The target was a DUF982 domain-containing protein from Shinella, with the sequence: MRVPVLVDWPASVIVNLDELGGPQIVGSTREAAFLLMQFWPTRRGQAFGEALRLCADALDAHVDPKVARRAFLKAAEEAGIVVRLH

The starting binder was a nanobody (VHH), numbered sequentially along the chain: EVQLVESGGGVVQPGGSLRLSCAASGFTFSKYNLYWYRQAAGIERELIASILLFDMIYYVDSVKGRFTISRDNSENTMYLQMNSLRAEDTGLYYCASTSGYGGPKTENIKYWGQGTLVTVSS

Modelled complex:
Amino acid sequence: MRVPVLVDWPASVIVNLDELGGPQIVGSTREAAFLLMQFWPTRRGQAFGEALRLCADALDAHVDPKVARRAFLKAAEEAGIVVRLH
Amino acid sequence: EVQLVESGGGVVQPGGSLRLSCAASGFTFSKYNLYWYRQAAGIERELIASILLFDMIYYVDSVKGRFTISRDNSENTMYLQMNSLRAEDTGLYYCASTSGYGGPKTENIKYWGQGTLVTVSS
């Protein structure tokens, strides 16, 4: 089993994934990459593709995790699954 | 040409173990999400385990704790260690890979092996 060594996100993103029983709190790039690869509801969006690329780059330490977080949020908005907190 | 070839299936008694292998040619395993599926008679193929990029691993509940997925990128080979086998594990086992960013739904699978048969019987 591999232990993540990447810095966690400064604030979580919450996404609603019906296959996983509803809201998922995403606080790291590794969690984001997992959901994008395994459970994402659509695979054809431009923001989805960018999020996969940037999350992968962040896991390889080529990109700041905050950049991956922004890309993940955009992908979640594209898929219509963001859980908004005020 | 991309080919996936499963091996290691056989007949085993309940409680026994088998190790399946999936050897690939024509592409590099380390760049793709990889999966094991199984198909029992009269049932659609079902996903049982995923090994994703960055070694992220997923198991369906029915095999958690009994099956272990792994890969050896230097040998371009994926494995499924199956312990504590039950009669309901009987079926044809397939390795599979998506193209690009596709997920584990069968319509997204680009490459399938021909399968290896596992029979769990007294």

All structures and binding outcomes described here were computational predictions, and none was measured experimentally.

The first round introduced M56->L in CDR2 of the nanobody, and predicted affinity rose. The methionine had rested against target R30, A33, F34 and M37, and leucine kept all of these contacts except that with M37. A shorter, less flexible hydrophobic side chain may have fitted this helical surface at a lower conformational cost. The variant became the parent.

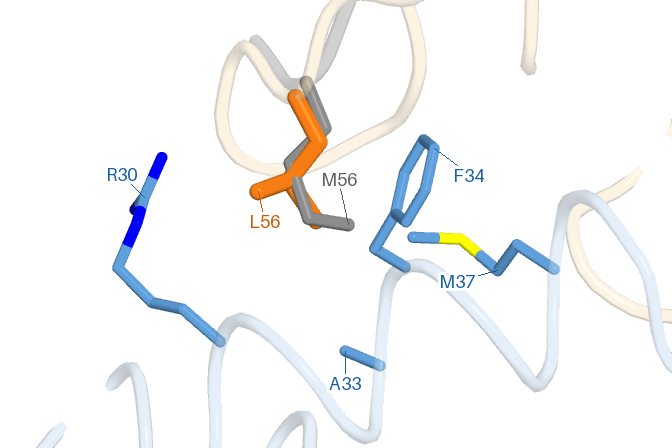
The M56->L change beside target R30, A33, F34 and M37, with the old side chain in gray, the new one in orange and target residues in blue. The close-ups each come from a single predicted structure, whose polar contacts are dashed; a bond that most other predictions lack is treated as absent in the text.

Y35->F, in CDR1, was strongly disfavored by the calculation. The tyrosine had only grazed target Q38, and phenylalanine made no consistent contact. Elsewhere, binder L53 lost target M37, binder L56 lost target R30, and binder Y101 gave up its backbone hydrogen bond to target R43 while gaining contact with M37 and A56. Such widespread effects suggested that the hydroxyl helped to position the binding loops.

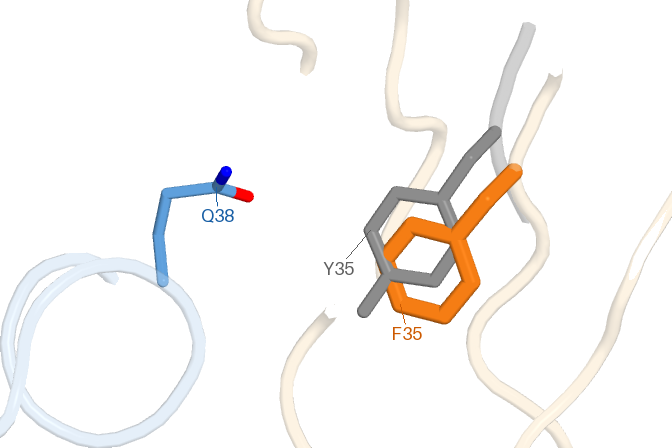
The Y35->F change, shown with target Q38.

In CDR3, G103->R was predicted to impair binding severely. The glycine had lain at the edge of contact with target M37 and R43, whereas the variant could not be placed reliably on the target. A long, positively charged side chain may have been hard to accommodate there, or the loop may have needed the backbone freedom of glycine.

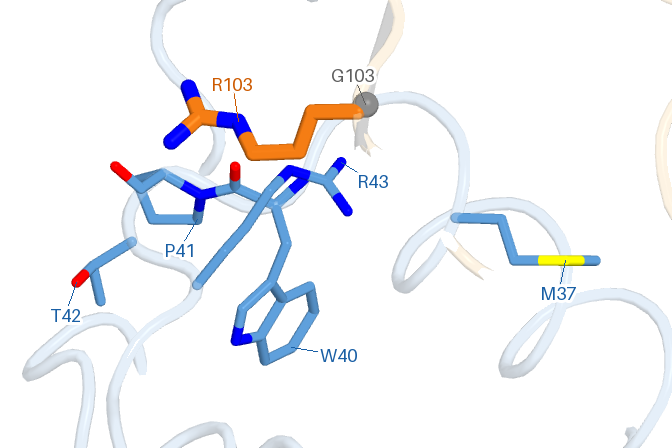
G103->R superimposed on the parent's pose, near target M37, W40, P41, T42 and R43.

With Y101->G, also in CDR3, predicted affinity fell sharply. The tyrosine had lain against target G49 and L52, and its backbone had formed a hydrogen bond to target R43. No dependable binding mode emerged for the variant, probably because glycine both removed the ring that covered this helical patch and loosened the loop.

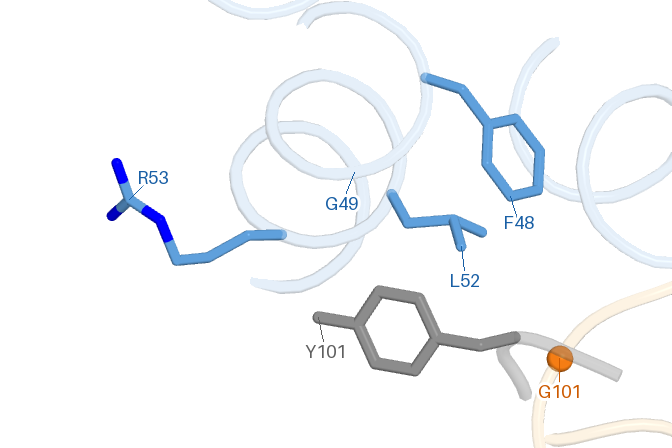
The Y101->G change beside target F48, G49, L52 and R53.

The next round tested L52->Y in the binder's CDR2, which was far inferior by the score. The leucine had made hydrophobic contact with target F34 and M37, but with tyrosine the arrangement of the complex became uncertain. The larger ring and its polar hydroxyl presumably did not fit the space that leucine had occupied.

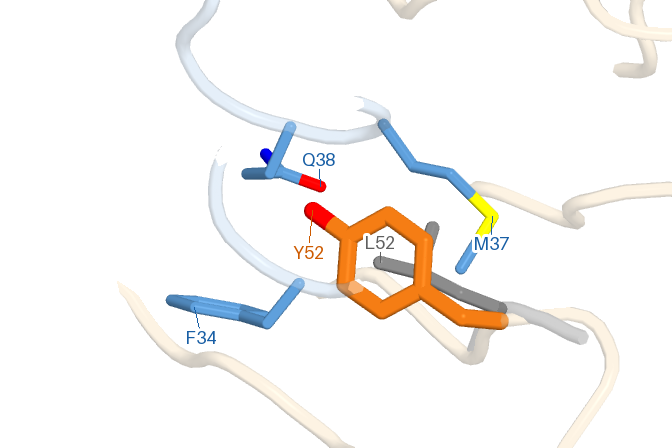
Binder L52->Y overlaid on the parent's pose, with target F34, M37 and Q38.

The modelled interface deteriorated greatly with F54->E in CDR2. The phenylalanine had sat against target A56, L59 and D60, with a backbone hydrogen bond to target R30, and the variant had no well-defined position. Glutamate stripped away a broad nonpolar surface and would have brought a negative charge close to target D60, either of which could have accounted for the loss.

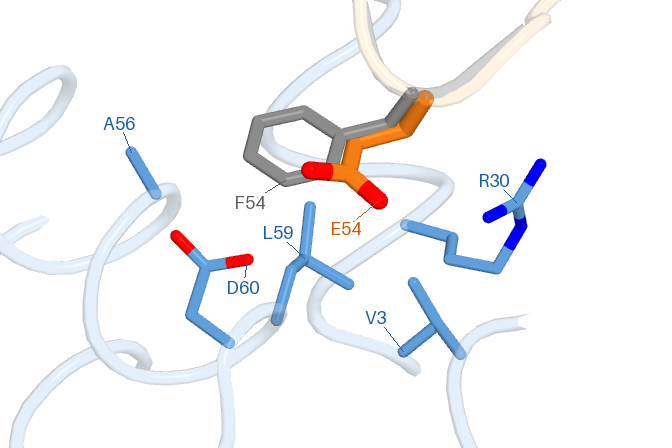
F54->E placed on the parent's pose, among target V3, R30, A56, L59 and D60.

G103->Y, in CDR3, caused a large fall in predicted affinity. Where glycine had merely brushed target M37 and R43, tyrosine leaned on Q38 and R43 and formed a hydrogen bond to the backbone of target W40. Binder L56, however, lost its contact with target R30. The added interactions apparently could not repay the cost of fitting a side chain into this part of the loop.

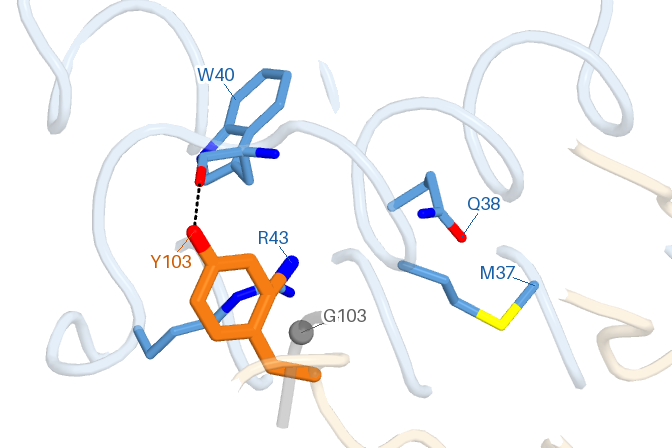
The G103->Y change with target M37, Q38, W40 and R43.

The CDR3 change N108->Y left predicted affinity essentially unchanged. Tyrosine settled against target R43, which the asparagine had scarcely reached, and the backbone of binder G102 gained a hydrogen bond to the same arginine. These additional contacts with a target loop brought no evident benefit, and the change was not carried forward.

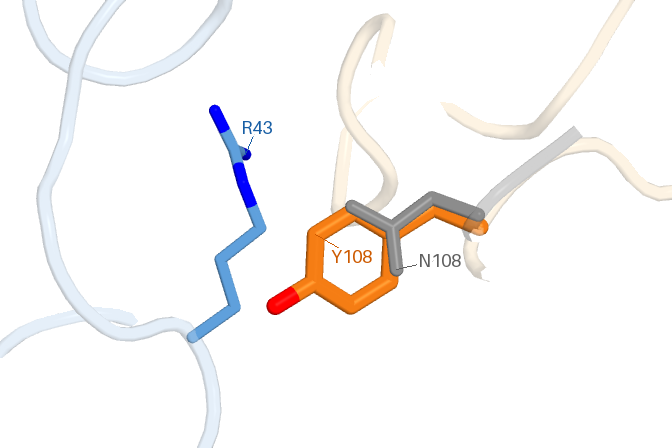
The N108->Y change next to target R43.

Y58->F, in CDR2, was about equal to the parent by the score. Both rings contacted target F34, Q38 and F39, which implied that the hydroxyl contributed little on this largely aromatic patch. The parent retained its tyrosine.

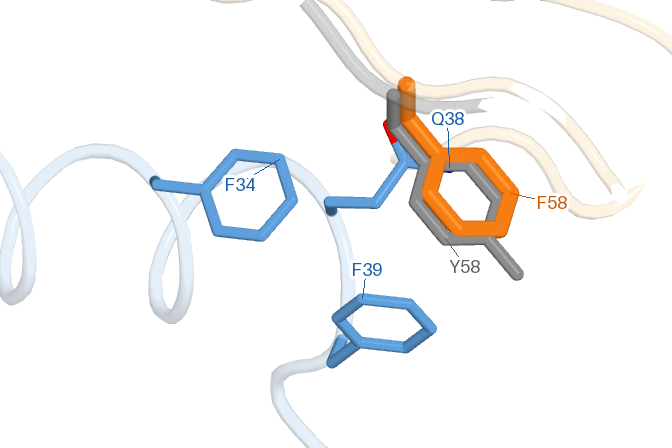
The Y58->F change beside target F34, Q38 and F39.

The calculation disfavored L53->K in CDR2. Lysine preserved the leucine's contact with target M37, presumably through the aliphatic part of its side chain. The contacts therefore did not explain the decline, although a flexible, charged residue was plausibly a poorer partner for methionine.

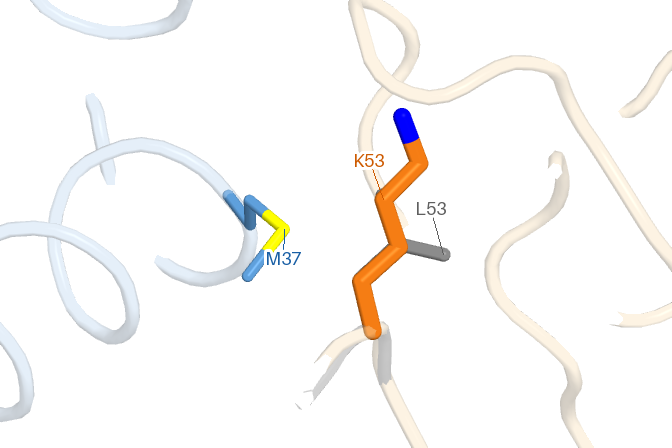
The L53->K change, shown with target M37.

Predicted affinity fell steeply after I57->T, another CDR2 change. The isoleucine had made only glancing contact with target F34, yet the threonine variant yielded no reliable complex. Direct contact could hardly explain so large an effect, and the isoleucine may instead have supported the segment that presented binder L56 and Y58 to the target.

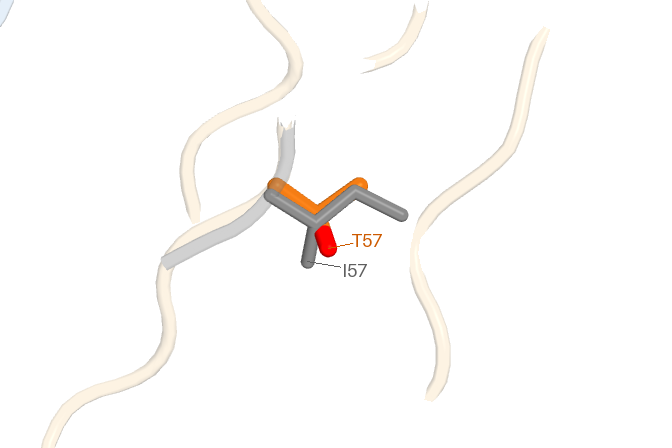
The I57->T change, with no target residue near enough to be drawn.

G103->D, in CDR3, was far inferior to the parent by the score. The glycine's marginal contacts with target M37 and R43 gave way to an uncertain binding mode, even though aspartate could in principle have paired with the arginine. Since basic, aromatic and acidic replacements had all fared badly, the likely requirement was the small size or flexibility of glycine.

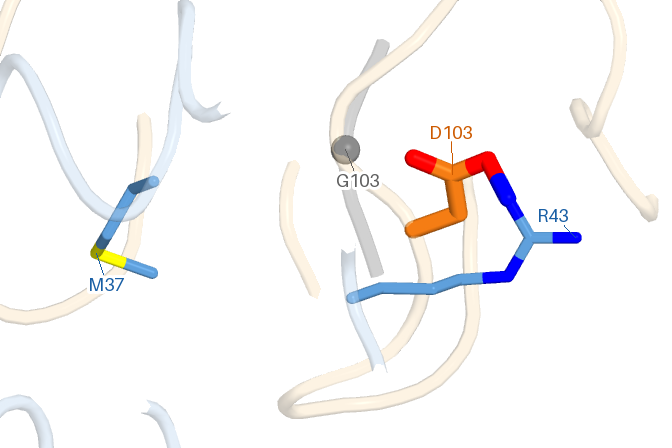
The G103->D change near target M37 and R43.

In CDR1, Y35->H was predicted to impair binding greatly. The parent's tyrosine only skimmed target Q38, but with histidine the nanobody could no longer be positioned with confidence. Neither phenylalanine nor this smaller, polar ring had substituted for tyrosine, consistent with a structural role that needed both its ring and its hydroxyl.

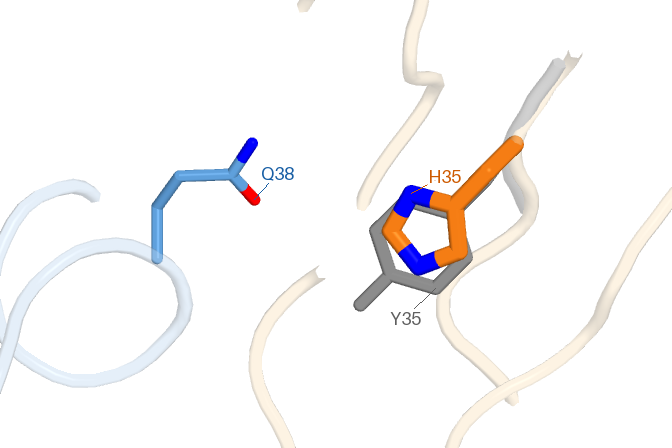
The Y35->H change next to target Q38.

L53->V, in CDR2, made the modelled interface deteriorate markedly. Valine still met target M37, as leucine had, and binder Y101 gained contact with that residue too, so the contacts offered no clear cause. Valine is shorter than both leucine and the less damaging lysine, and it branches next to the backbone, so reach or loop geometry may have mattered more than hydrophobicity alone.

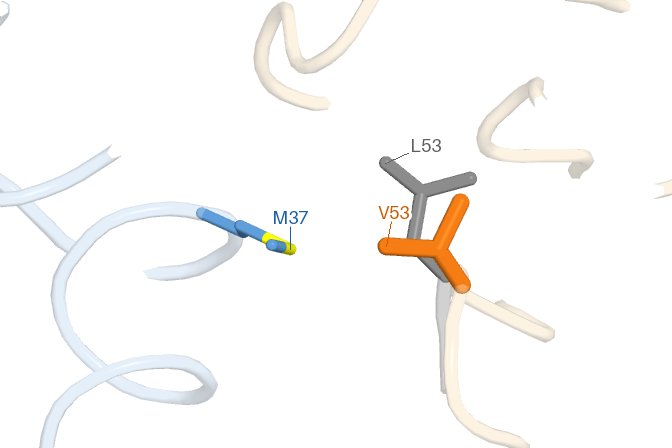
The L53->V change beside target M37.

The following round introduced L56->F in CDR2, and the calculation strongly disfavored it. Phenylalanine kept the leucine's contacts with target R30, A33 and F34 and also reached M37, but binder F54 lost contact with target D60. The bulkier ring may have been accommodated at the expense of its neighbor in the loop.

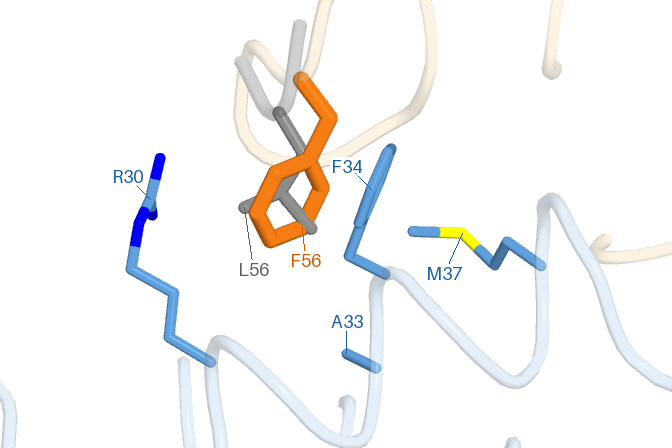
The L56->F change among target R30, A33, F34 and M37.

At the same position, L56->Y lowered predicted affinity drastically. Whereas leucine had fitted against target R30, A33 and F34, the tyrosine variant had no convincing placement. Together with the results for methionine and phenylalanine, this pointed to a site suited to a compact aliphatic group and too confined for a ring.

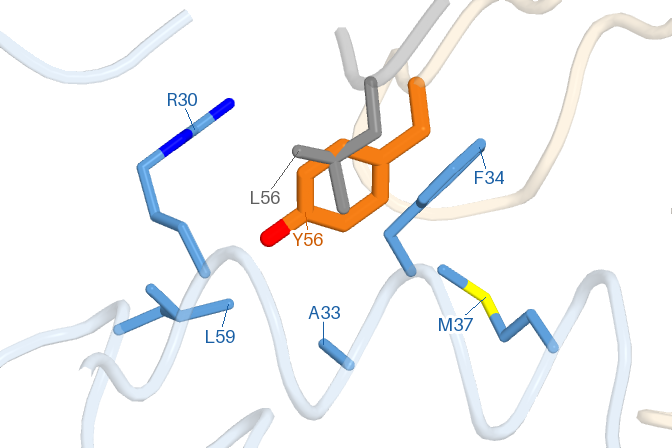
The L56->Y change with target R30, A33, F34, M37 and L59.

Y58->L, in CDR2, was predicted to impair binding severely. The tyrosine had spanned target F34, Q38 and F39, and without it the binding geometry was poorly defined. Because phenylalanine had been tolerated, the missing feature was probably a flat aromatic face to set against the target's phenylalanines.

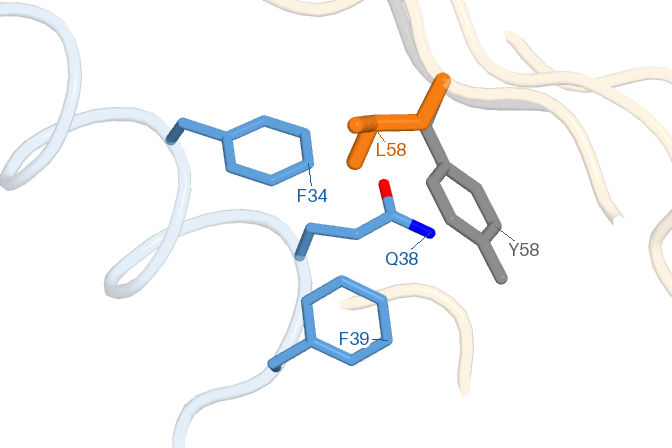
Y58->L superimposed on the parent's pose, beside target F34, Q38 and F39.

The variant carrying Y58->V was far inferior by the score. No trustworthy arrangement replaced the one in which tyrosine had covered target F34, Q38 and F39. Valine, like leucine, was hydrophobic but smaller and without a ring, which strengthened the inference that this position needed an aromatic side chain.

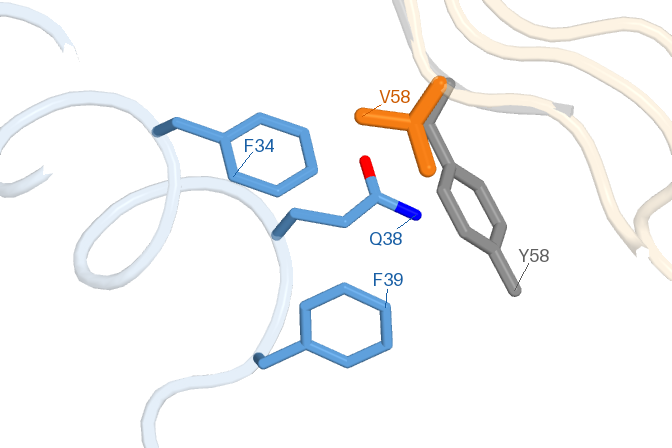
Y58->V overlaid on the parent's pose, with target F34, Q38 and F39.

With G100->M in CDR3, the modelled interface improved. The glycine had come only just within reach of target M37, R43 and L52, whereas methionine nestled against target M37, L52 and A56. Its flexible, nonpolar side chain probably filled a hydrophobic space that the parent had left vacant. This change was retained.

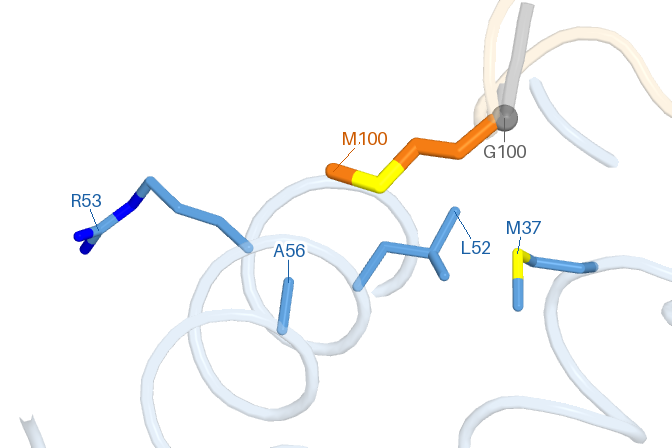
The G100->M change among target M37, L52, R53 and A56.

The best design overall carried M56->L + G100->M and was far superior to the starting nanobody by the score, with a confidently predicted interface. Its sequence was: EVQLVESGGGVVQPGGSLRLSCAASGFTFSKYNLYWYRQAAGIERELIASILLFDLIYYVDSVKGRFTISRDNSENTMYLQMNSLRAEDTGLYYCASTSMYGGPKTENIKYWGQGTLVTVSS

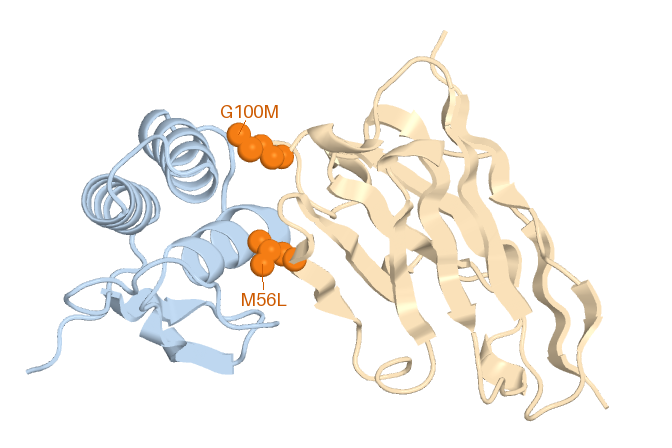
The whole final complex, with the target in pale blue, the binder in pale orange and the side chains changed by M56->L + G100->M as orange spheres.

Taken together, the predictions favored a binder that covered the target's helical surface around F34 and M37 with closely fitted nonpolar side chains. In CDR2, this meant leucines at binder positions 52, 53 and 56, phenylalanine at 54 against target A56, L59 and D60, and tyrosine or phenylalanine at 58 against target F34, Q38 and F39. In CDR3, it meant methionine at 100 against target M37, L52 and A56, and tyrosine at 101, which lay over target G49 and L52 and bonded through its backbone to R43. Binder S50 and P104 engaged target Q38, by a hydrogen bond and by packing respectively, although neither was varied.

The calculations disfavored the aromatic replacements tried at binder positions 52 and 56, lysine or valine at 53, glutamate at 54, and loss of the ring at 58 or 101. They also favored keeping binder Y35, I57 and G103, which had little contact with the target but may have shaped the loops. Added contacts around target R43 brought no predicted gain, whereas filling the hydrophobic space beside target M37, L52 and A56 did.